Q: What surface of the target does the binder cover?

A: The target is a bacterial protein containing a gamma-butyrobetaine hydroxylase-like N-terminal domain. The nanobody is modelled against a patch of helices and loops where hydrophobic side chains lie among charged ones and cysteines. No design here has been made or assayed; structures and binding effects alike are computed.

Q: These are the starting sequences.

Target: MQAKSIQRTADGIQIEWQDGHLSVYTAEYLRRACPCAVCKEVPERVTTGFLPAADFSGRKIDILKATPVGWYALQFTFSDGHETGIYSYELLRGICLCAKCRSP

Nanobody: DVQLVESGGGLVQAGGSLGLSCAASGTISHYYLMGWYRQAPGKQREMVATSLSRGYIEYADSAKGRFTISRDNAKNTVYLQMNSLKPEDTAVYYCNYFDPYYHGHGANYWGQGTQVTVSS

The predicted pose of the binder on its target:
């Protein structure tokens, strides 16, 4: 899975894939889908410490920066200071909520 | 492997309500997406509502204000309450489960679907 282009939108990012598909992600969705070890291990309501205390009490979250990691992933810096997640392109395509990305 | 059992669905008049349920069983991860997609006759399957096990919820524009997704993580079950139903909501509704971290490439499962028919 490879991205053709990655562009900022008003609410997050969009990715055009090599197959021509366009995925649109909000910053909040990407933040809640963070794959880092801490975020993966903590259930929804017990996500404590920096992440939920810093940001999700009604604050809008933004993506401040997106940095390539090798040829296979992106690292985002979020407005709540969180930047530890490595989002593979396979992951990003898989968490696209459109039905085409969910097809068998 | 994950098995999905959908229930609910049926025939309802416009303005009515239906509730759908989908229970996941098998090897269930702590981090997954579960939600509802639908396919009307002659149309492509589309997202209706989806929920991340960490509490993110997204609705299609057509569902906002009328449909509510909820989940019971202890039972690995997702629910879709559909209110103010319209004939255009007529479709087969599919439950989807996706674990993006299964063996580094993800695991994607679909239910068999349940028919929702809204008469005018």
């Amino acid at each position: 899975m490879q991205a053709k282009s990655i562009q900022r939108t008003a609410d997050g990012i969009q990715i055009e894939w090599q197959d021509g598909h366009l995925s649109v992600y909000t910053a909040e969705y990407l933040r809640r889908a963070c794959p880092c070890a801490v975020c993966k291990e903590v259930p929804e309501r017990v996500t404590t410490g920096f992440l939920p205390a810093a940001d999700f009490s009604g604050r809008k979250i933004d993506i401040l920066k997106a940095t390539p990691v090798g040829w296979y992933a992106l690292q985002f810096t979020f407005s709540d200071g969180h930047e530890t997640g490595i989002y593979s392109y396979e992951l990003l395509r898989g968490i696209c909520l459109c039905a085409k990305c969910r097809s068998p | 492997d994950v098995q999905l059992v959908e229930s609910g669905g049926g025939l309802v008049q416009a303005g009515g309500s239906l509730g759908l349920s989908c229970a996941a069983s098998g090897t269930i991860s702590h981090y997954y997406l579960m939600g509802w997609y639908r396919q009307a006759p002659g149309k492509q399957r589309e997202m209706v509502a989806t929920s991340l096990s960490r509490g993110y919820i997204e609705y299609a524009d057509s569902a906002k204000g009328r449909f509510t997704i909820s989940r019971d993580n202890a039972k690995n079950t997702v629910y879709l309450q559909m209110n103010s139903l319209k004939p255009e909501d007529t479709a087969v509704y599919y439950c989807n489960y996706f674990d993006p971290y299964y063996h580094g490439h993800g695991a994607n499962y679909w239910g068999q679907g349940t028919q929702v028919t809204v008469s005018s």

How are the rounds judged?

A: Each round makes one or more swaps in the nanobody and compares the result with the parent, the best design so far. Numbering runs sequentially along each chain, without an antibody scheme, and residues are the binder's unless marked as the target's. The first parent has no reliably predicted position on the target.

Q: What does N108T do in CDR3?

A: Predicted affinity is about unchanged, and the swap is not kept. Threonine is another small polar residue, and the binder's placement is as uncertain with it as with asparagine.

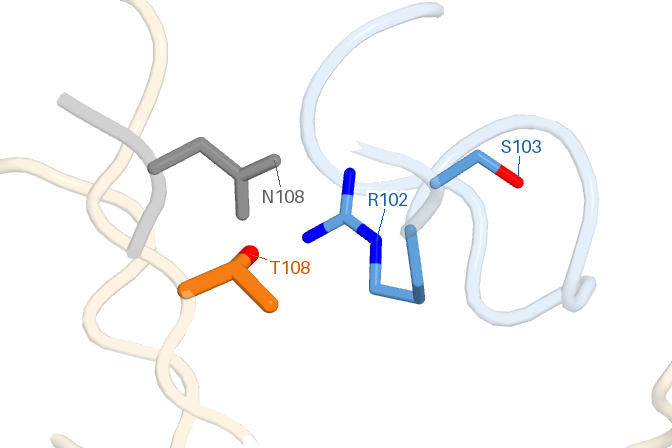
N108T near target Arg102 and Ser103, with the old side chain gray, the new one orange and target residues blue. In every panel, a dashed line is a polar contact in that particular model; some don't hold up in repeat predictions, and the text doesn't count them.

Q: What about R54K+Y56F+E58R, all in CDR2?

A: It scores below the parent. The swaps exchange one positive group for another, remove a hydroxyl and reverse a charge. Neither design docks convincingly, so contacts cannot say which swap matters.

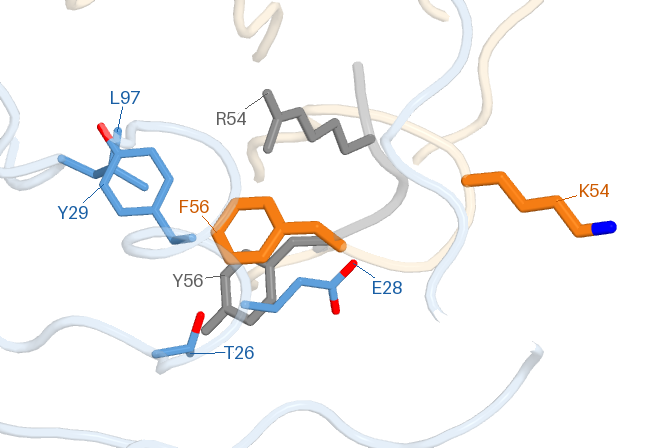
R54K and Y56F with target Thr26, Glu28, Tyr29 and Leu97, the old binder overlaid on the new pose.

Q: And H103N in CDR3?

A: The variant scores about level with the parent and is set aside. Asn103, smaller than histidine but still polar, finds no lasting partner on the target.

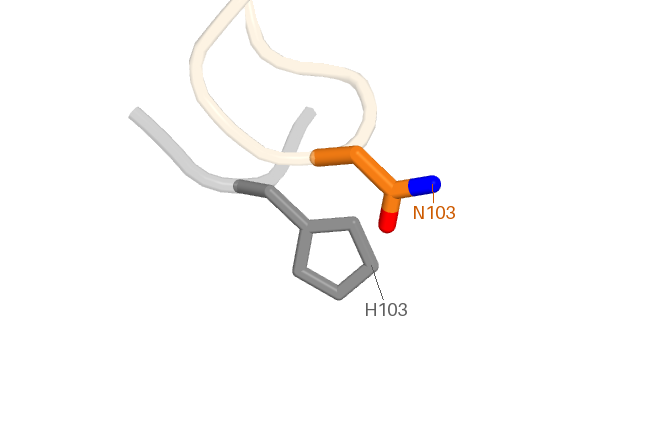
H103N, with no target residue close enough to draw.

Q: How does Y56N fare?

A: Predicted affinity decreases. A broad aromatic ring in CDR2 gives way to a short amide. The lost surface may matter, but the placement is too uncertain to identify a lost contact.

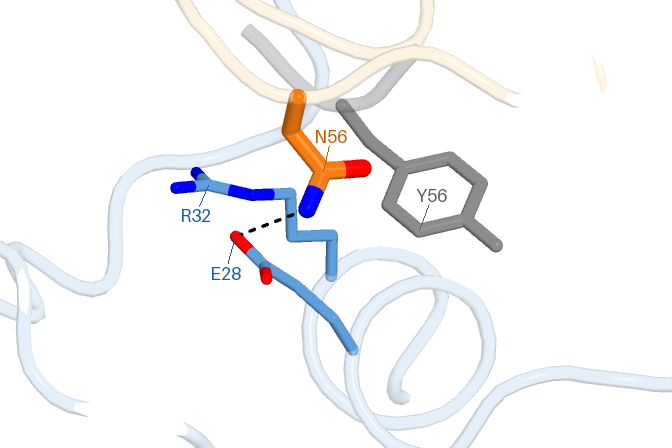
Y56N with target Glu28 and Arg32, the old binder overlaid on the new pose.

Q: What happens with N96Y?

A: This one scores below the parent. It puts a bulky ring at the base of CDR3, and with no dependable pose before or after, the cause remains open.

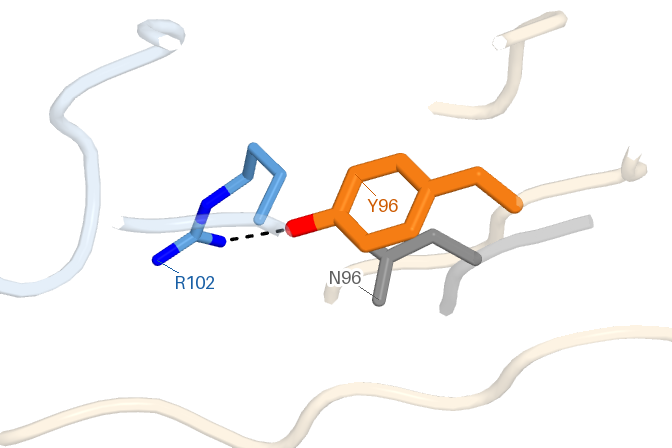
N96Y beside target Arg102.

Q: What comes of E58H+H103N?

A: Predicted affinity holds roughly steady, so the parent stays. In CDR2, His58 drops the negative charge and rests against target Leu97, while Asn103 again has no consistent contact. The ring's contact brings no evident gain.

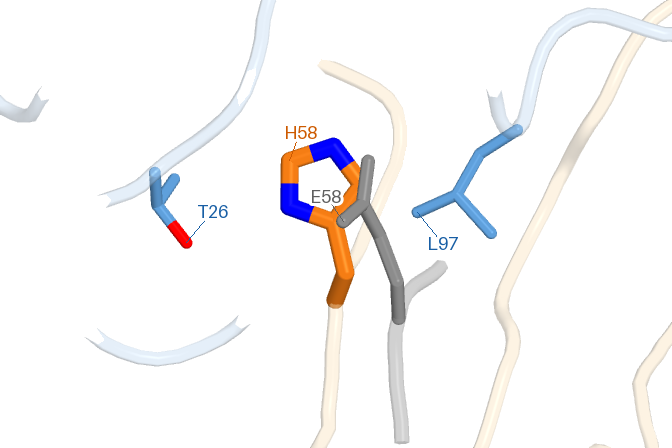
E58H with target Thr26 and Leu97.

Q: And S53D in CDR2?

A: There is little change in predicted affinity, and it is not carried forward. Asp53 lands near target Glu44. Like charges are an unpromising match, though no clear penalty appears against this poorly placed parent.

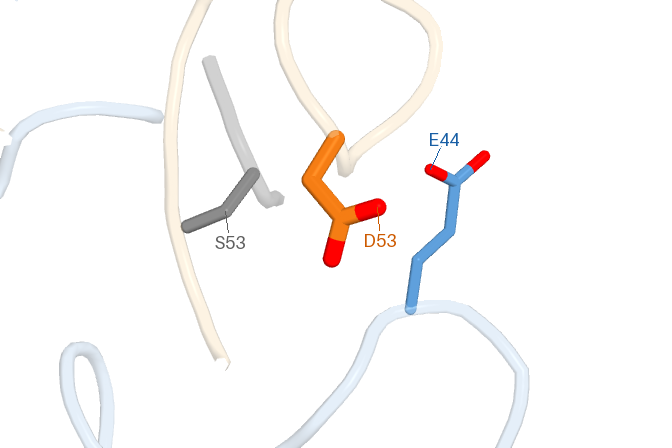
S53D next to target Glu44.

Q: What does I28S+L52F do?

A: Predicted affinity increases, and this becomes the parent. The binder now has a defined pose, with Phe52 in CDR2 lying against target Tyr29, Arg32 and Ala33. A flat ring suits that helical surface, which offers another ring, an arginine's long stem and a methyl group. Ser28 in CDR1 makes no steady contact. Phe52 is thus the likelier contributor, but the swaps are not tried separately.

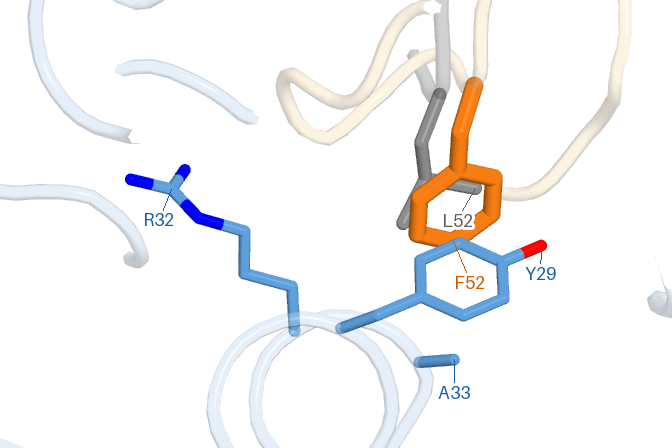
L52F with target Tyr29, Arg32 and Ala33.

Q: How does F52I+R54K+F98I compare?

A: It scores far below the parent, and the pose becomes unreliable. The swaps remove the Phe52 ring and the CDR3 ring of Phe98, which lies against target Gly94. They also replace Arg54, which leans on target Lys40 and hydrogen-bonds to the backbone of target Cys39 and Lys40, while its own backbone bonds to target Arg32. Isoleucine lacks a flat face and lysine lacks arginine's spread of donors, so any of the changes could contribute.

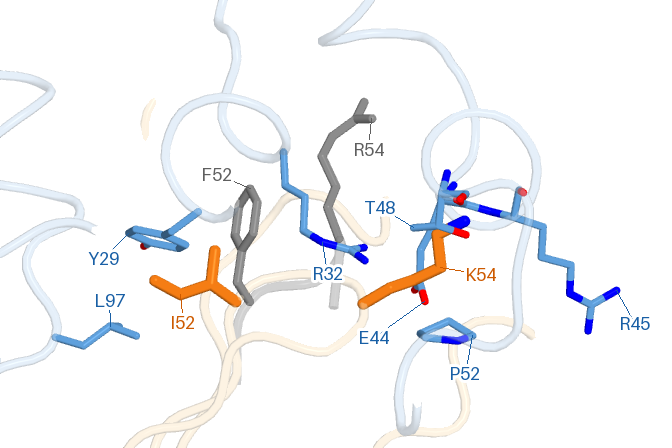
R54K and F52I overlaid on the parent's pose, with target Tyr29, Arg32, Glu44 and Arg45.

Q: What about G55L in CDR2?

A: Predicted affinity decreases sharply. Gly55 only grazes target Arg32, yet with leucine the binder has no settled placement. The loop may need glycine's backbone freedom, or there may be no room for a side chain.

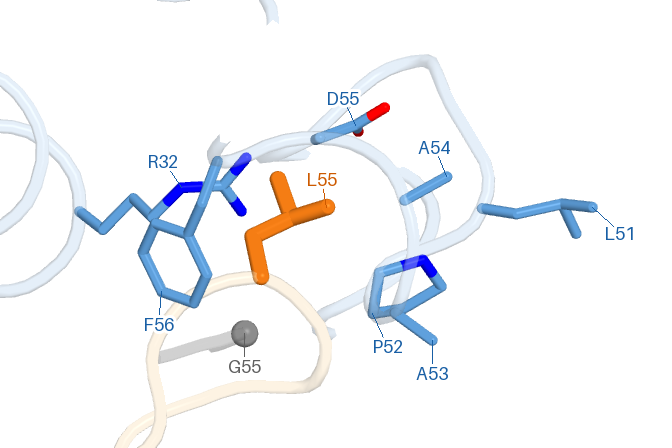
G55L overlaid on the parent's pose, with target Arg32, Leu51, Pro52 and Phe56.

Q: And L33E in CDR1?

A: The variant scores below the parent. Leu33 nestles against target Leu97 and Arg102, whereas Glu33 leaves the pose in doubt. The nearby arginine might seem to invite an acid, but putting a charge against the target's leucine probably costs more than it returns.

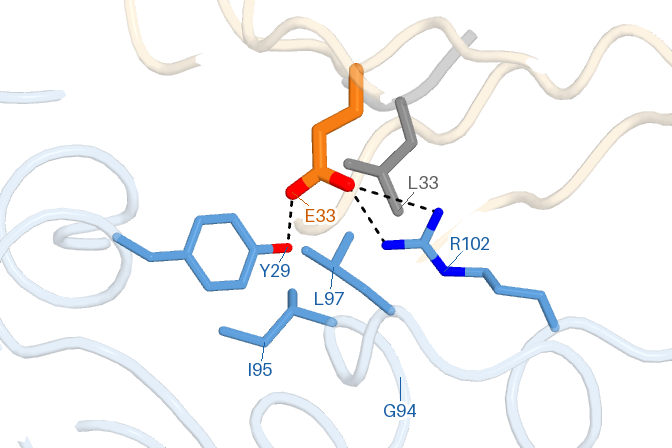
L33E with target Tyr29, Ile95, Leu97 and Arg102.

Q: What happens with Y31L+I57P+E58H?

A: Predicted affinity decreases, and the binder shifts. In CDR1, Tyr31 hydrogen-bonds to the backbone of target Ala33 and touches that residue and target Lys40; Leu31 keeps none of this. Pro57 reaches target Gly49 and Leu51, where Ile57 has no steady contact, and His58 meets target Leu97 as Glu58 does.

Elsewhere, Tyr32 takes over the bond to target Ala33, Tyr37 bonds to target Arg102, and Leu33 moves from target Leu97 to Ile95. Arg54 loses its bonds to target Arg32 and Lys40. The new contacts apparently fail to repay the old ones.

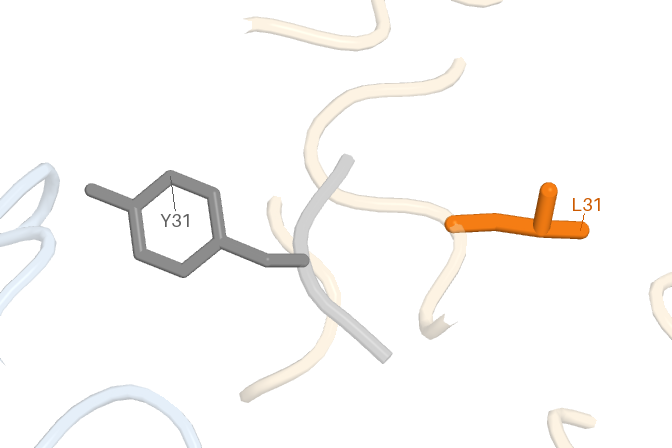
Y31L with the old binder overlaid on the new pose and no target residue close enough to draw.

Q: How does S53Y+E58I fare?

A: It falls far below the parent in score, with no trustworthy pose. Ser53 just brushes target Glu44, and Glu58 lies against target Leu97. Isoleucine looks a reasonable neighbor for leucine, and tyrosine might crowd the serine's space, but the contacts do not settle the cause.

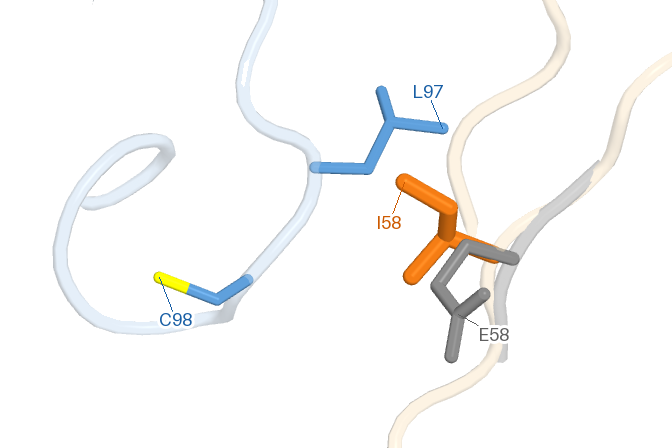
E58I overlaid on the parent's pose, with target Leu97 and Cys98.

Q: What does Y31D do?

A: A large decrease in predicted affinity follows, and the placement turns uncertain. Aspartate has neither the ring that covers target Ala33 and Lys40 nor a hydroxyl to donate to the target's backbone. Reach and shape seem more useful here than a charge opposite to the lysine's.

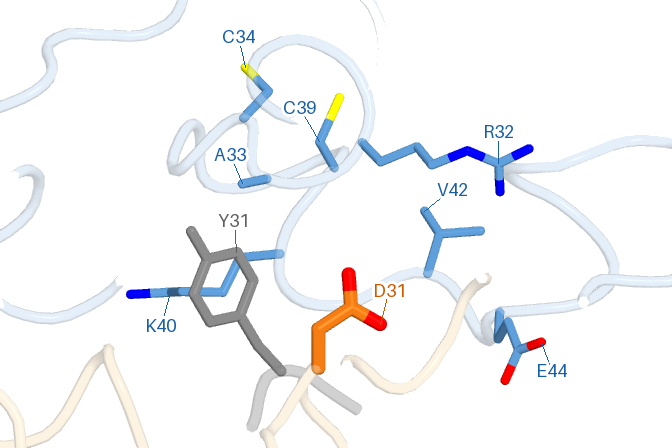
Y31D overlaid on the parent's pose, with target Ala33, Cys34, Cys39 and Lys40.

Q: And R54Y?

A: It scores well below the parent and no longer docks reliably. Arginine's flexible chain carries several donors to the backbone around target Cys39 and Lys40. A rigid ring with one hydroxyl probably cannot copy that arrangement.

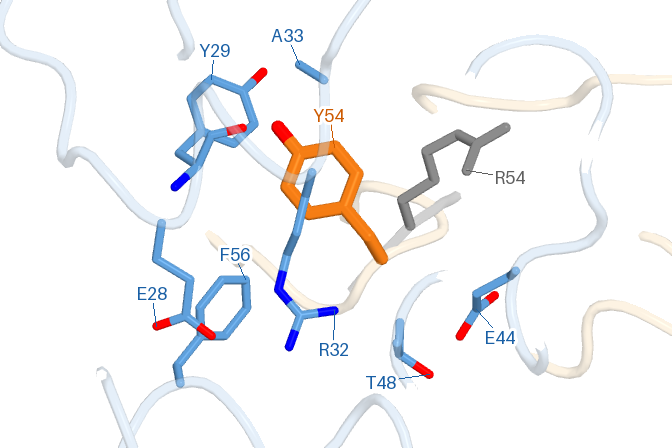
R54Y overlaid on the parent's pose, with target Tyr29, Arg32, Ala33 and Glu44.

Q: What about R54L?

A: Predicted affinity again decreases steeply, and the pose is unresolved. Leucine offers hydrocarbon surface but no side-chain hydrogen bonds. Together with the tyrosine result, this suggests that arginine's reach and polar tip count for more than bulk.

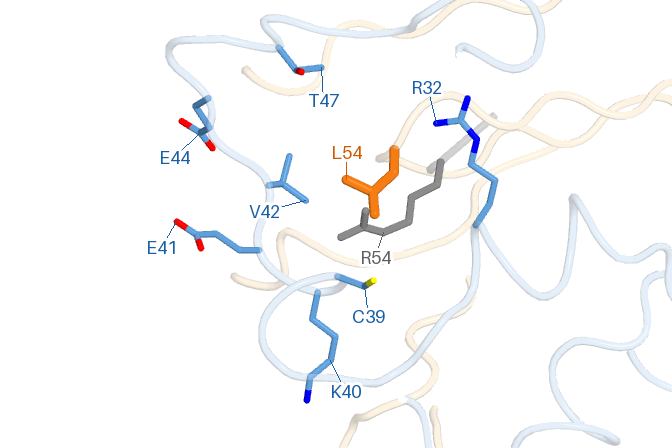
R54L with target Arg32, Cys39, Lys40 and Glu44.

Q: What comes of Y31F+R54D+F98W?

A: The combination scores far below the parent, without a dependable pose. Phe31 lacks the hydroxyl for bonding to target Ala33, Asp54 puts a short acid where arginine donates hydrogen bonds, and Trp98 enlarges the ring facing target Gly94. The single swaps at 54 make Asp54 a suspect, though its share cannot be separated.

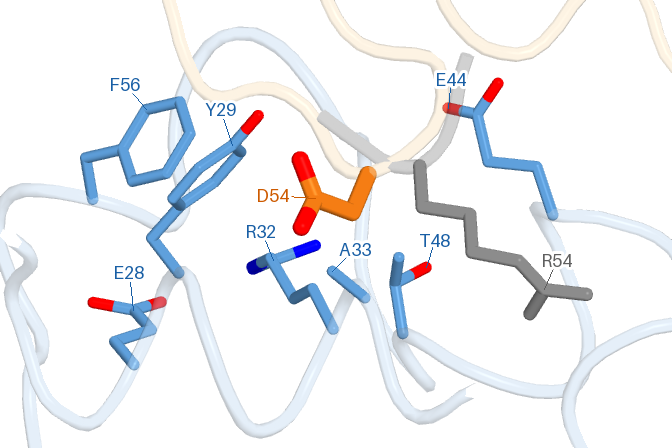
R54D overlaid on the parent's pose, with target Glu28, Arg32 and Glu44.

Q: How does P100F in CDR3 compare?

A: It scores above the parent and replaces it. Pro100 already touches target Leu91 and Ile95; Phe100 keeps both and extends to target Ala33. The larger ring plausibly covers this hydrophobic patch more fully, and losing proline may also free the loop.

Its neighbors adjust. Tyr31 trades its bond to target Ala33 for the backbone of target Cys34 and Cys39, while Arg54 lets go of target Lys40 and rests on target Val42.

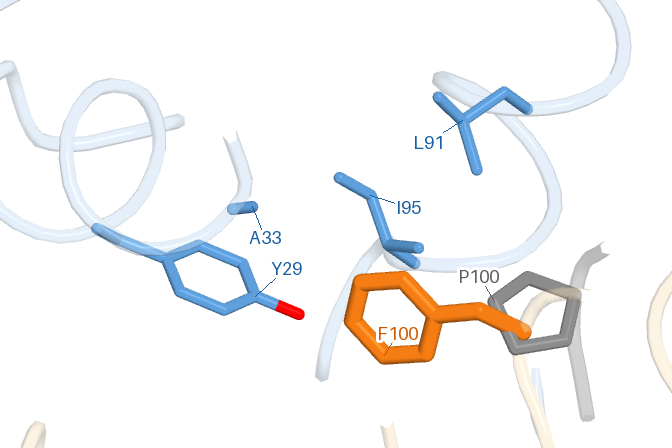
P100F with target Tyr29, Ala33, Leu91 and Ile95.

Q: What does S51Y+Y101D+H103N do?

A: Predicted affinity increases, and all three swaps are kept. In CDR2, Ser51 has no steady contact, but Tyr51 is long enough to hydrogen-bond to target Glu44 and the backbone of target Arg45. In CDR3, Tyr101 lies against target Lys40 and Leu91, whereas Asp101 only skims that leucine. Asn103 forms a backbone-to-backbone bond with target Leu91 that His103 lacks, perhaps reflecting a changed loop shape.

Tyr102 now meets target Pro35 and Lys40, and Tyr56 meets target Arg32, while Tyr31 loses its contacts with target Cys39 and Lys40. H103N alone makes little difference in the starting design, but here no swap is isolated, so the gain belongs to the set.

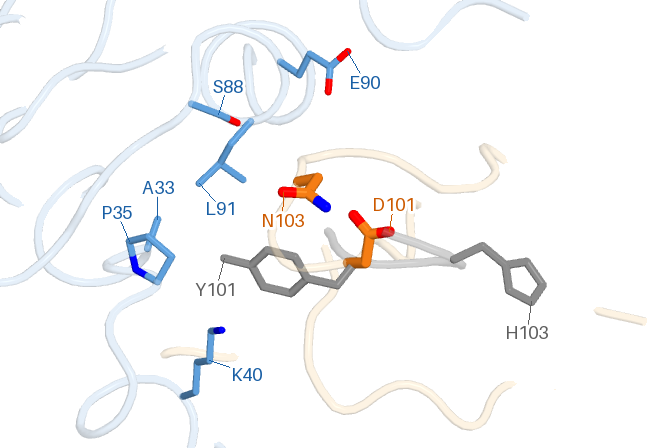
Y101D and H103N with target Pro35, Lys40, Glu90 and Leu91.

Q: Which design is best overall?

A: The one carrying I28S+S51Y+L52F+P100F+Y101D+H103N. Its predicted affinity is far above the start's, and its interface is confidently modelled.

Its sequence is: DVQLVESGGGLVQAGGSLGLSCAASGTSSHYYLMGWYRQAPGKQREMVATYFSRGYIEYADSAKGRFTISRDNAKNTVYLQMNSLKPEDTAVYYCNYFDFDYNGHGANYWGQGTQVTVSS

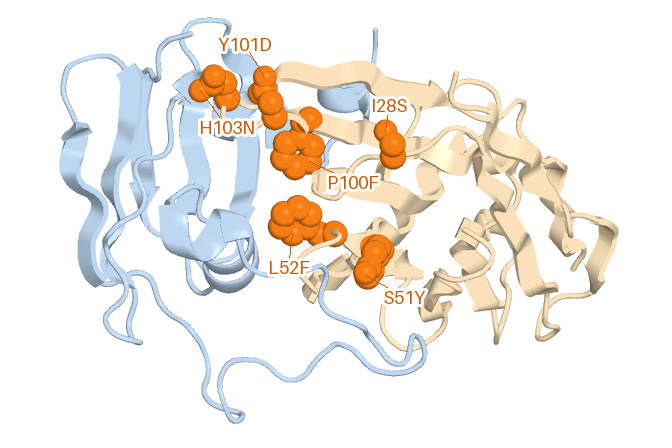
The final complex, with the target pale blue, the binder pale orange and side chains that differ from the start as orange spheres.

Q: What does this target want from a binder?

A: The predictions favor aromatic and hydrophobic side chains over its helices. In the final model, Phe52 covers target Tyr29, Arg32 and Ala33, with Tyr56 alongside. Phe100 sits on target Ile95, Phe98 on target Gly94 and Arg102, and Leu33 on target Tyr29 and Leu97. Of the kept swaps, only P100F shows its benefit alone.

Around that core, they favor long hydrogen-bond donors. Tyr31 bonds to the backbone of target Ala33 and Arg54 to that of target Val42. Target Glu44 accepts bonds from Tyr32 and Tyr51 and forms a salt bridge with framework Arg71. Framework Tyr37 and Trp110 also lie against target Arg102, although no round varies these framework residues.

The predictions disfavor acids at 31 and 33, leucine or tyrosine at 54, leucine in place of Gly55, asparagine at 56 and tyrosine at 96. A nearby positive charge on the target is not reason enough to add an acid: the favored side chains fit the hydrophobic surface or reach a hydrogen-bond partner, often in the target's backbone.